# Side-chain replacements in a minibinder for a bacterial nucleotide hydrolase

The target is oxidized purine nucleoside triphosphate hydrolase from Negativicoccus succinicivorans. The site centers on a strand near the end of its sequence, along with neighboring strands, loops and part of a helix.

Target sequence: MKPTTLVFVRRDDGAVLLGKKRRGFGVDKWNGFGGKVRSGESLRQAAVRELQEEAGLIAQPEHLVLTGHLQFRFEDHPELNHPATIYIADLYEGLPKPTEEMEPKWFYPNAVPYEEMWSGDHLWLPQLLAGHAIKGMILFAEDQEEIIAFELREVERESLRDDMG

Starting binder, 67 residues: MSSIVGGVRVFEFPDKETGGTVYLLVPNKEARTYREMLLRLKKIYEKHREIFSEEVRKKIEELLKEL

A model of the two together, with the target as the first chain:
Amino acid sequence: MKPTTLVFVRRDDGAVLLGKKRRGFGVDKWNGFGGKVRSGESLRQAAVRELQEEAGLIAQPEHLVLTGHLQFRFEDHPELNHPATIYIADLYEGLPKPTEEMEPKWFYPNAVPYEEMWSGDHLWLPQLLAGHAIKGMILFAEDQEEIIAFELREVERESLRDDMG
Amino acid sequence: MSSIVGGVRVFEFPDKETGGTVYLLVPNKEARTYREMLLRLKKIYEKHREIFSEEVRKKIEELLKEL
């Protein structure tokens, strides 16, 4: 099971950038930008690569703000289980561009379309957007929609790690 | 104390190791009573005990004593 990354881009006025997925796993849902880490990549290298590929934005790995770890688990589908390392990007270059993978759009925090995101995002994303660091675990039912169990805690940001050693 | 948000029951309690807040969310959509929710939590816990942190396991076991 490969680790994954997830990046939420913040604008100076507090808006968050989300992408509506155009194909594949999670199609038609809004999400942050990210994916699986490739061989030879750090988590931060993967995060900036995915951000460029999916939204056309350029960021430096060292400028990403490490803000969370979530374990996504799927009942009776352990092949879908994956850890996600979550970053905020508030220092970047360029303007968001549509890509084959994603249609980006800015949302103010009170307008985030949680009903069009993965179930449970409304339970953790607001804390990240408010500047809190988190750790958690979500267990989805076999249908990938219902949440069977969810554990979430706020942590000190200094307790989070994203290096391999 | 607990609350219900969007078909889930949310328990909130302090994390003694970090001083922060721990949230435990349990499906409440098909439970008509608190007792029915606890019975569902018991089944989830029995099947998936190992995925929960130690602090959350202690909280779940405390809650299940109410049955």
């Amino acid at each position: 099971m490969k680790p994954t990354t997830l990046v939420f881009v913040r604008r100076d006025d507090g808006a968050v950038l989300l992408g509506k997925k155009r194909r594949g796993f999670g199609v038609d849902k809004w999400n942050g930008f990210g994916g699986k880490v490739r061989s030879g990549e750090s988590l931060r290298q993967a995060a900036v690569r995915e951000l460029q590929e999916e939204a056309g934005l350029i960021a430096q790995p060292e400028h990403l703000v490490l803000t969370g770890h979530l374990q996504f688990r799927f009942e009776d589908h352990p092949e879908l289980n994956h850890p996600a390392t979550i970053y905020i990007a508030d220092l970047y270059e360029g303007l968001p561009k549509p890509t084959e993978e994603m249609e980006p759009k800015w949302f103010y925090p009170n307008a985030v379309p949680y009903e069009e995101m993965w179930s449970g995002d409304h339970l953790w994303l607001p804390q990240l957007l408010a500047g809190h660091a988190i750790k958690g675990m979500i267990l989805f039912a076999e249908d990938q929609e219902e949440i069977i169990a969810f554990e979430l805690r706020e942590v000190e940001r200094e307790s989070l790690r994203d290096d391999m050693g | 104390m607990s609350s219900i948000v969007g078909g889930v029951r949310v328990f909130e309690f302090p994390d003694k190791e970090t001083g922060g807040t721990v949230y435990l969310l349990v499906p409440n959509k098909e439970a008509r009573t608190y007792r029915e929710m606890l019975l569902r939590l018991k089944k989830i816990y029995e099947k998936h005990r190992e995925i929960f942190s130690e602090e959350v396991r202690k909280k779940i076991e405390e809650l299940l004593k109410e049955l």

All structures here are computed, and each outcome reflects a prediction model's assessment of the interface, with nothing measured.

The binder's third strand pairs, backbone to backbone, with the target strand running from I148 to E154. Its first helix and the following loop cover the target's M137, L139 and A149, with charged target residues such as E75 and R153 nearby. Each mutant is made from and compared with the parent sequence, meaning the best design so far.

## R40I and V56L

The binder's R40, in the first helix, forms a salt bridge with target E146, while V56, in the second helix, rests against target E151. The mutant ranks worse and is dropped. Its placement on the target is too uncertain to show contacts, so either replacement could be responsible.

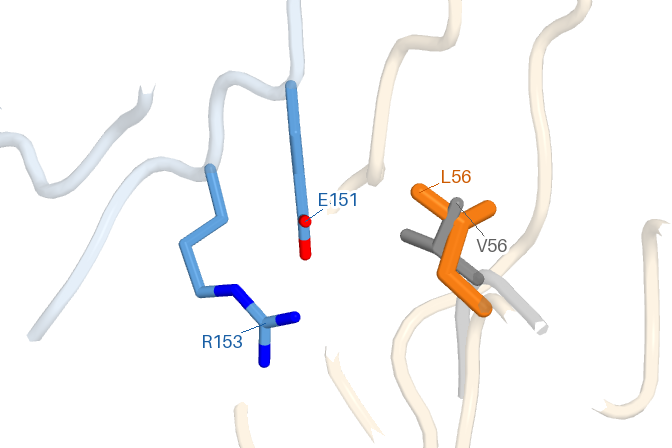
V56L near target E151 and R153, with the old side chain in gray, the new one in orange and target residues in blue. These views use one predicted model apiece and draw its polar contacts as dashes; only those that persist from model to model count as bonds in the text.

## L25F

On the binder's third strand, L25 lies against target L123 and F150 and shares a backbone hydrogen bond with F150. Phenylalanine scores above leucine, and this mutant becomes the parent sequence. The ring keeps those contacts and also reaches target L152, probably covering the hydrophobic patch more fully.

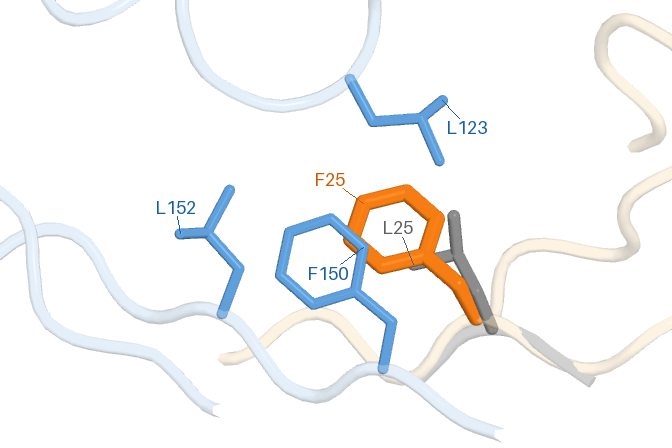
L25F beside target L123, F150 and L152.

## V5G and F25L

V5, in the binder's first strand, has no consistent target partner, whereas F25 touches target L123, F150 and L152. Together the replacements rank worse. Glycine makes no lasting contact, and leucine gives up L152. Undoing the previous gain could account for the decline, leaving glycine's effect unclear.

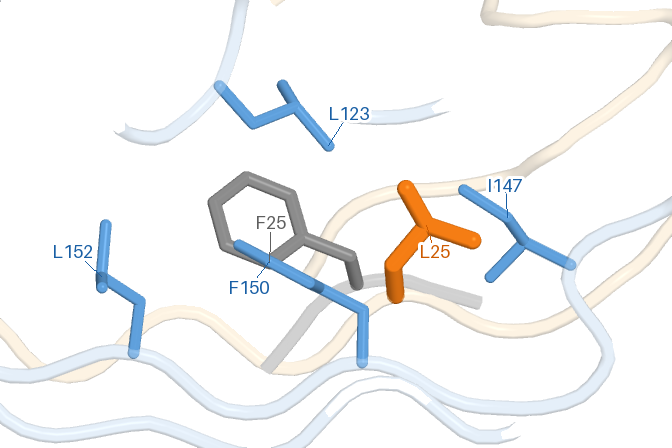
F25L among target L123, I147, F150 and L152.

## V5F and D15E

The binder's unengaged V5 changes along with D15, a second-strand residue that forms a salt bridge with target R153. The mutant ranks about level with the parent sequence and is not kept. F5 meets target H122 and L123, and E15 preserves the bridge. Added contact evidently does not guarantee a better ranking.

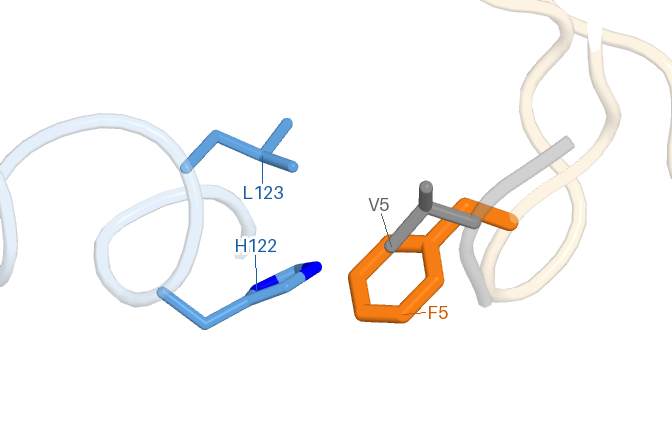
V5F next to target H122 and L123.

## I44K

I44, in the binder's first helix, leans on target I148. Lysine leaves the ranking essentially unchanged, so isoleucine stays. K44 still touches I148 and adds a salt bridge to target E75. The bridge may only repay the cost of drawing its charges partly out of water.

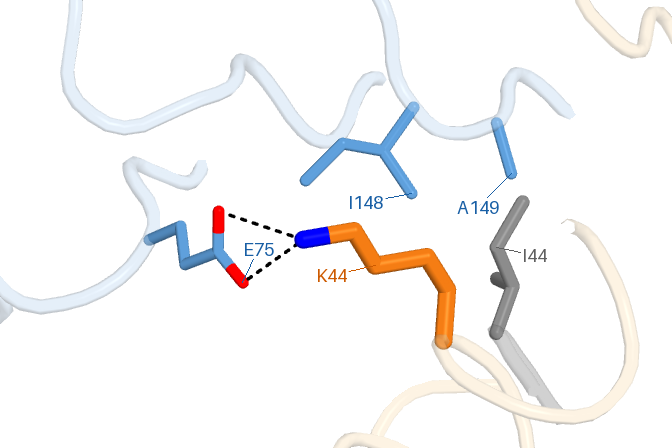
I44K with target E75, I148 and A149.

## V5T and I44Y

These replacements alter the binder's V5, which lacks a regular contact, and I44, the neighbor of target I148. The result is a near tie, and the parent sequence stands. T5 remains unengaged, Y44 touches target E75 and I148, and binder P27 picks up target I147. Position 44 seems tolerant of varied side chains that can reach I148.

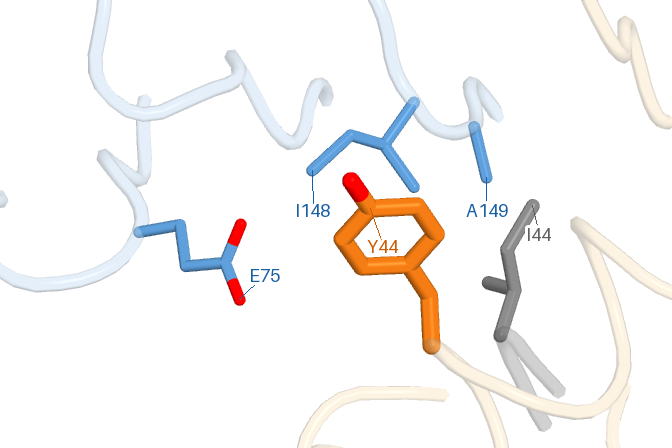
I44Y with target E75, I148 and A149.

## F25L and S53N

The binder's F25 covers target L123, F150 and L152. S53, in the loop between the binder's helices, hydrogen-bonds to target E151 and R153, with its backbone also bonding to E151. This mutant scores far below the parent sequence. No reliable bound arrangement emerges. The drop exceeds the earlier gap between leucine and phenylalanine, suggesting that losing serine adds to the damage.

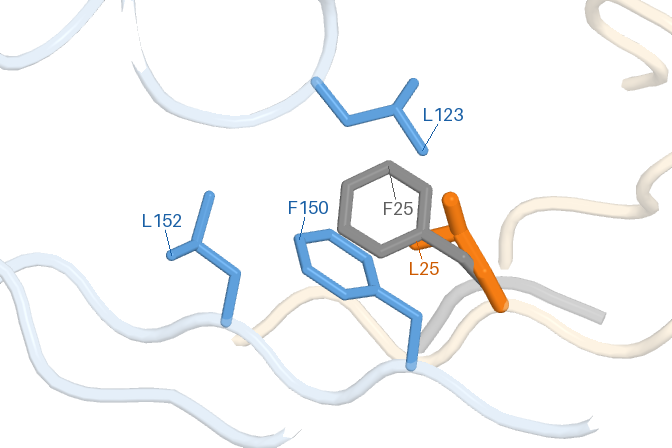
F25L beside target L123, F150 and L152.

## F25W and S53N

Here the binder's F25, on the hydrophobic patch, becomes tryptophan, and S53, the partner of target E151 and R153, becomes asparagine. The pair ranks worse and is set aside.

W25 touches target L123, I147, I148 and F150, but its backbone bond moves from F150 to I148. N53 holds no stable contact. The bond from binder Y23 to target L152 disappears, as does the bridge from binder D15 to target R153. The strand pairing appears to slip, though either replacement might cause that.

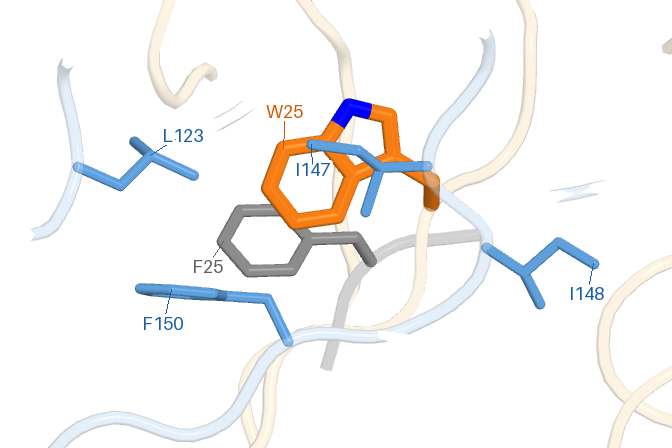
F25W near target L123, I147, I148 and F150, with the old binder superimposed on the new pose.

## V8Y and I51L

V8, on the binder's second strand, makes no sustained target contact. I51, in its first helix, sits against target R73, M137 and L139. The mutant ranks better, and both replacements enter the parent sequence. Y8 reaches target L123 and I147, while L51 keeps R73 and L139 but loses M137. The tyrosine plausibly extends the hydrophobic interface, but neither change is tested alone.

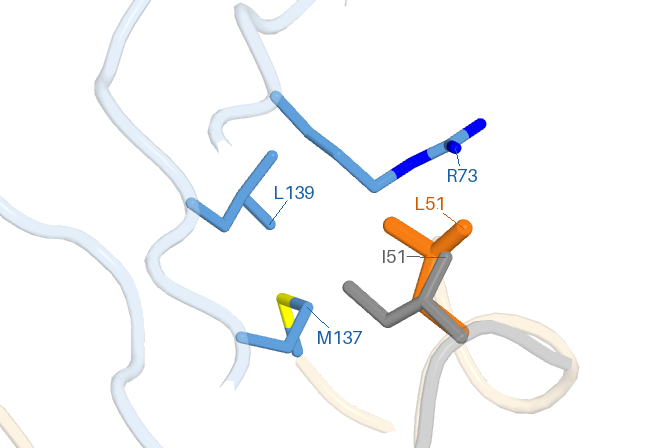
I51L against target R73, M137 and L139.

## D15E and F52V

The binder's D15 pairs with target R153, and its loop residue F52 nestles against target M137 and A149. This combination scores below the parent sequence. The binder shifts, V52 has no dependable partner, and E15 lies near the like charge of target E151. Binder Y8 also trades target L123 and I147 for E146. Since D15E is tolerated alongside V5F, the missing ring is the likelier cause.

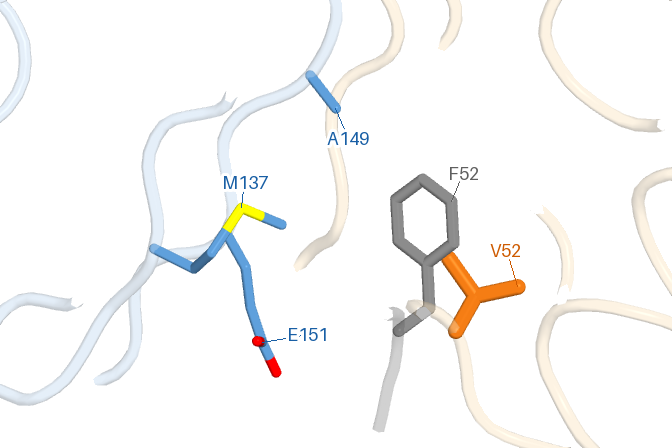
F52V near target M137, A149 and E151.

## Y8R and E55R

Binder Y8 contacts target L123 and I147, while E55, in the second helix, only grazes target R153. With arginine at both positions, the design ranks worse. R8 forms a salt bridge with target E146 and a hydrogen bond to the backbone of I147, but R55 finds no regular partner. The binder moves, and its Y23 switches backbone partners from target L152 to F150. The new polar contacts apparently fail to offset the lost packing and altered strand pairing.

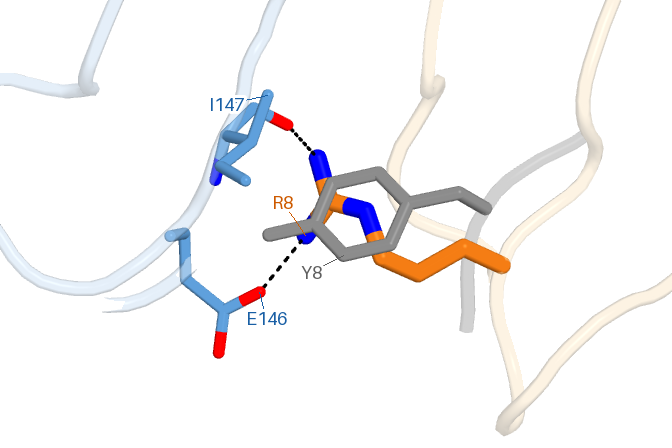
Y8R beside target E146 and I147, with the old binder overlaid on the new pose.

## F25W

The binder's F25, which faces target L123, F150 and L152, now changes alone. Tryptophan scores below phenylalanine, which is retained. W25 keeps L123, F150 and the backbone bond but misses L152. Binder Y8 also loses target L123, and binder Y23 stops packing against L152. With leucine and tryptophan both behind phenylalanine, this patch seems to prefer the size and shape of a single ring.

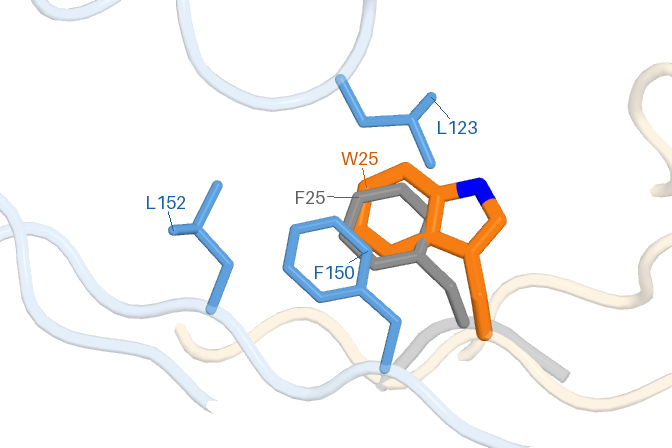
F25W beside target L123, F150 and L152.

## L51W and F52N

Binder L51 touches target R73 and L139, and the adjacent F52 covers target M137 and A149. The double replacement ranks worse. W51 spans R73, M137 and L139, but N52 merely brushes target E151, and binder S53 loses its backbone bond to that residue. Despite gains elsewhere, including contacts with target H122, a larger residue at 51 does not appear to substitute for the ring at 52.

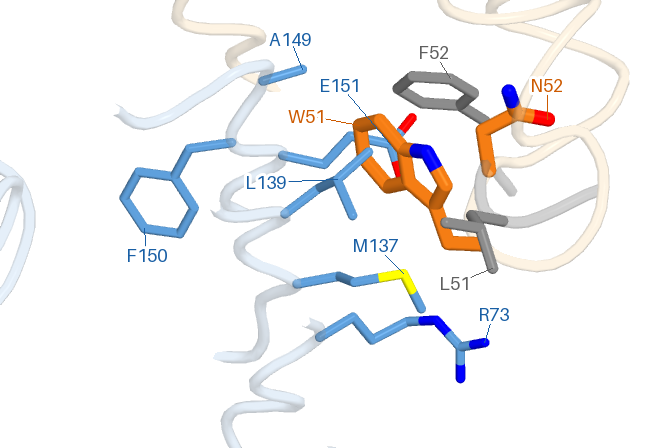
L51W and F52N among target R73, M137, L139, A149, F150 and E151.

## V5I and F52D

In the current parent sequence, V5 lightly touches target L123, and F52 lies on target M137 and A149. The mutant scores below it. I5 remains marginal, and D52 makes no persistent contact. Binder S53 again loses its backbone bond to target E151, although binder Y45 gains a hydrogen bond there. Aspartate is probably a poor match for this nonpolar spot beside an acidic residue.

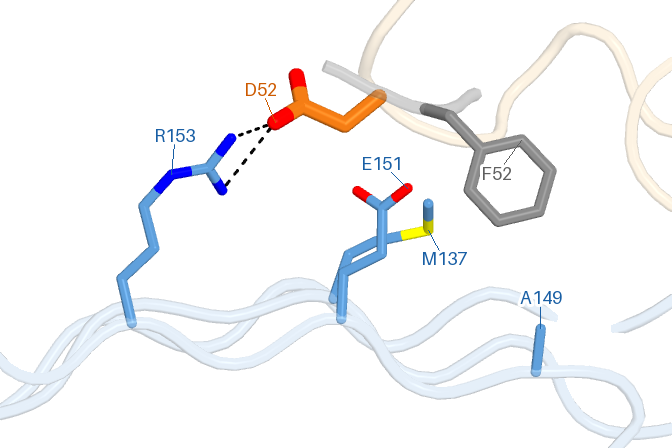
F52D near target M137, A149, E151 and R153.

## V22I and L51A

V22, on the binder's third strand, rests on target R153, while L51 meets target R73 and L139. The mutant ranks better and takes over as the parent sequence. I22 keeps R153, and A51 touches R73 and M137. Binder L24 gains target E151 and binder K29 bridges to target E146, though binder Y23 loses its packing against target L152. Alanine may let the helix settle more comfortably, but isoleucine could equally contribute.

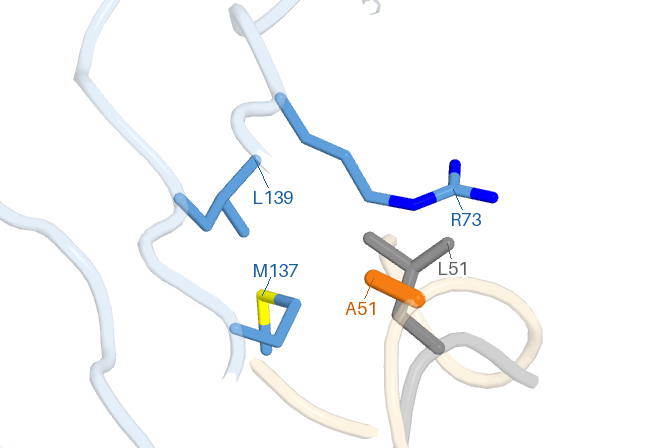
L51A against target R73, M137 and L139.

## T21D and V56H

The binder's third-strand T21 now skims target L152, R153 and E154, and V56 presses against target E151. This mutant ranks far worse and is discarded. D21 only grazes R153, H56 still meets E151, and binder K47 loses its packing against target E75. These modest contact changes do not explain so large a fall.

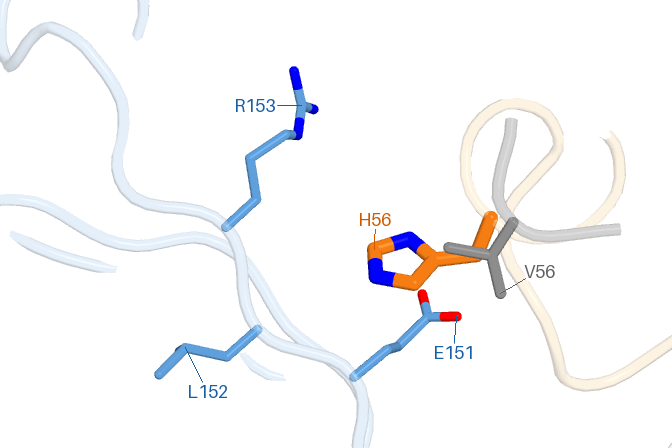
V56H near target E151, L152 and R153.

## The resulting design

The best design overall carries V8Y, V22I, L25F and I51A. It ranks far better than the start and has a confidently predicted interface.

Final sequence: MSSIVGGYRVFEFPDKETGGTIYLFVPNKEARTYREMLLRLKKIYEKHREAFSEEVRKKIEELLKEL

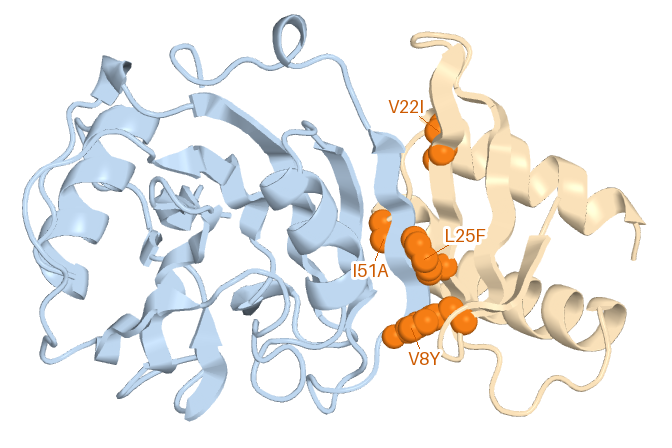
The whole final complex, with the target in pale blue, the binder in pale orange and side chains that differ from the start as orange spheres.

## What this target wants from a binder

The predictions favor a paired strand, with the backbones of binder residues 23 and 25 bonded to target L152 and F150. Phenylalanine is the best residue tried at binder position 25, where it covers target L123 and F150. They also favor binder F52 over target M137 and A149, and S53 bonded to target E151, although those two positions change only alongside others.

Binder Y8, I22 and A51 belong to successful pairs, suggesting an aromatic ring at 8, a branched hydrophobic residue at 22 and no need for bulk at 51. Around them, binder D15 and E55 pair with target R153, K29 with target E146, and K47 and H48 with target E75. Extra contacts from binder positions 5 and 44 bring no clear predicted gain.

The predictions argue against leucine or tryptophan at binder position 25, small or polar residues at 52, asparagine at 53, and changes that shift the strand pairing. Valine is the safer choice at 56, since both mutants that enlarge it rank worse, though each carries a second replacement.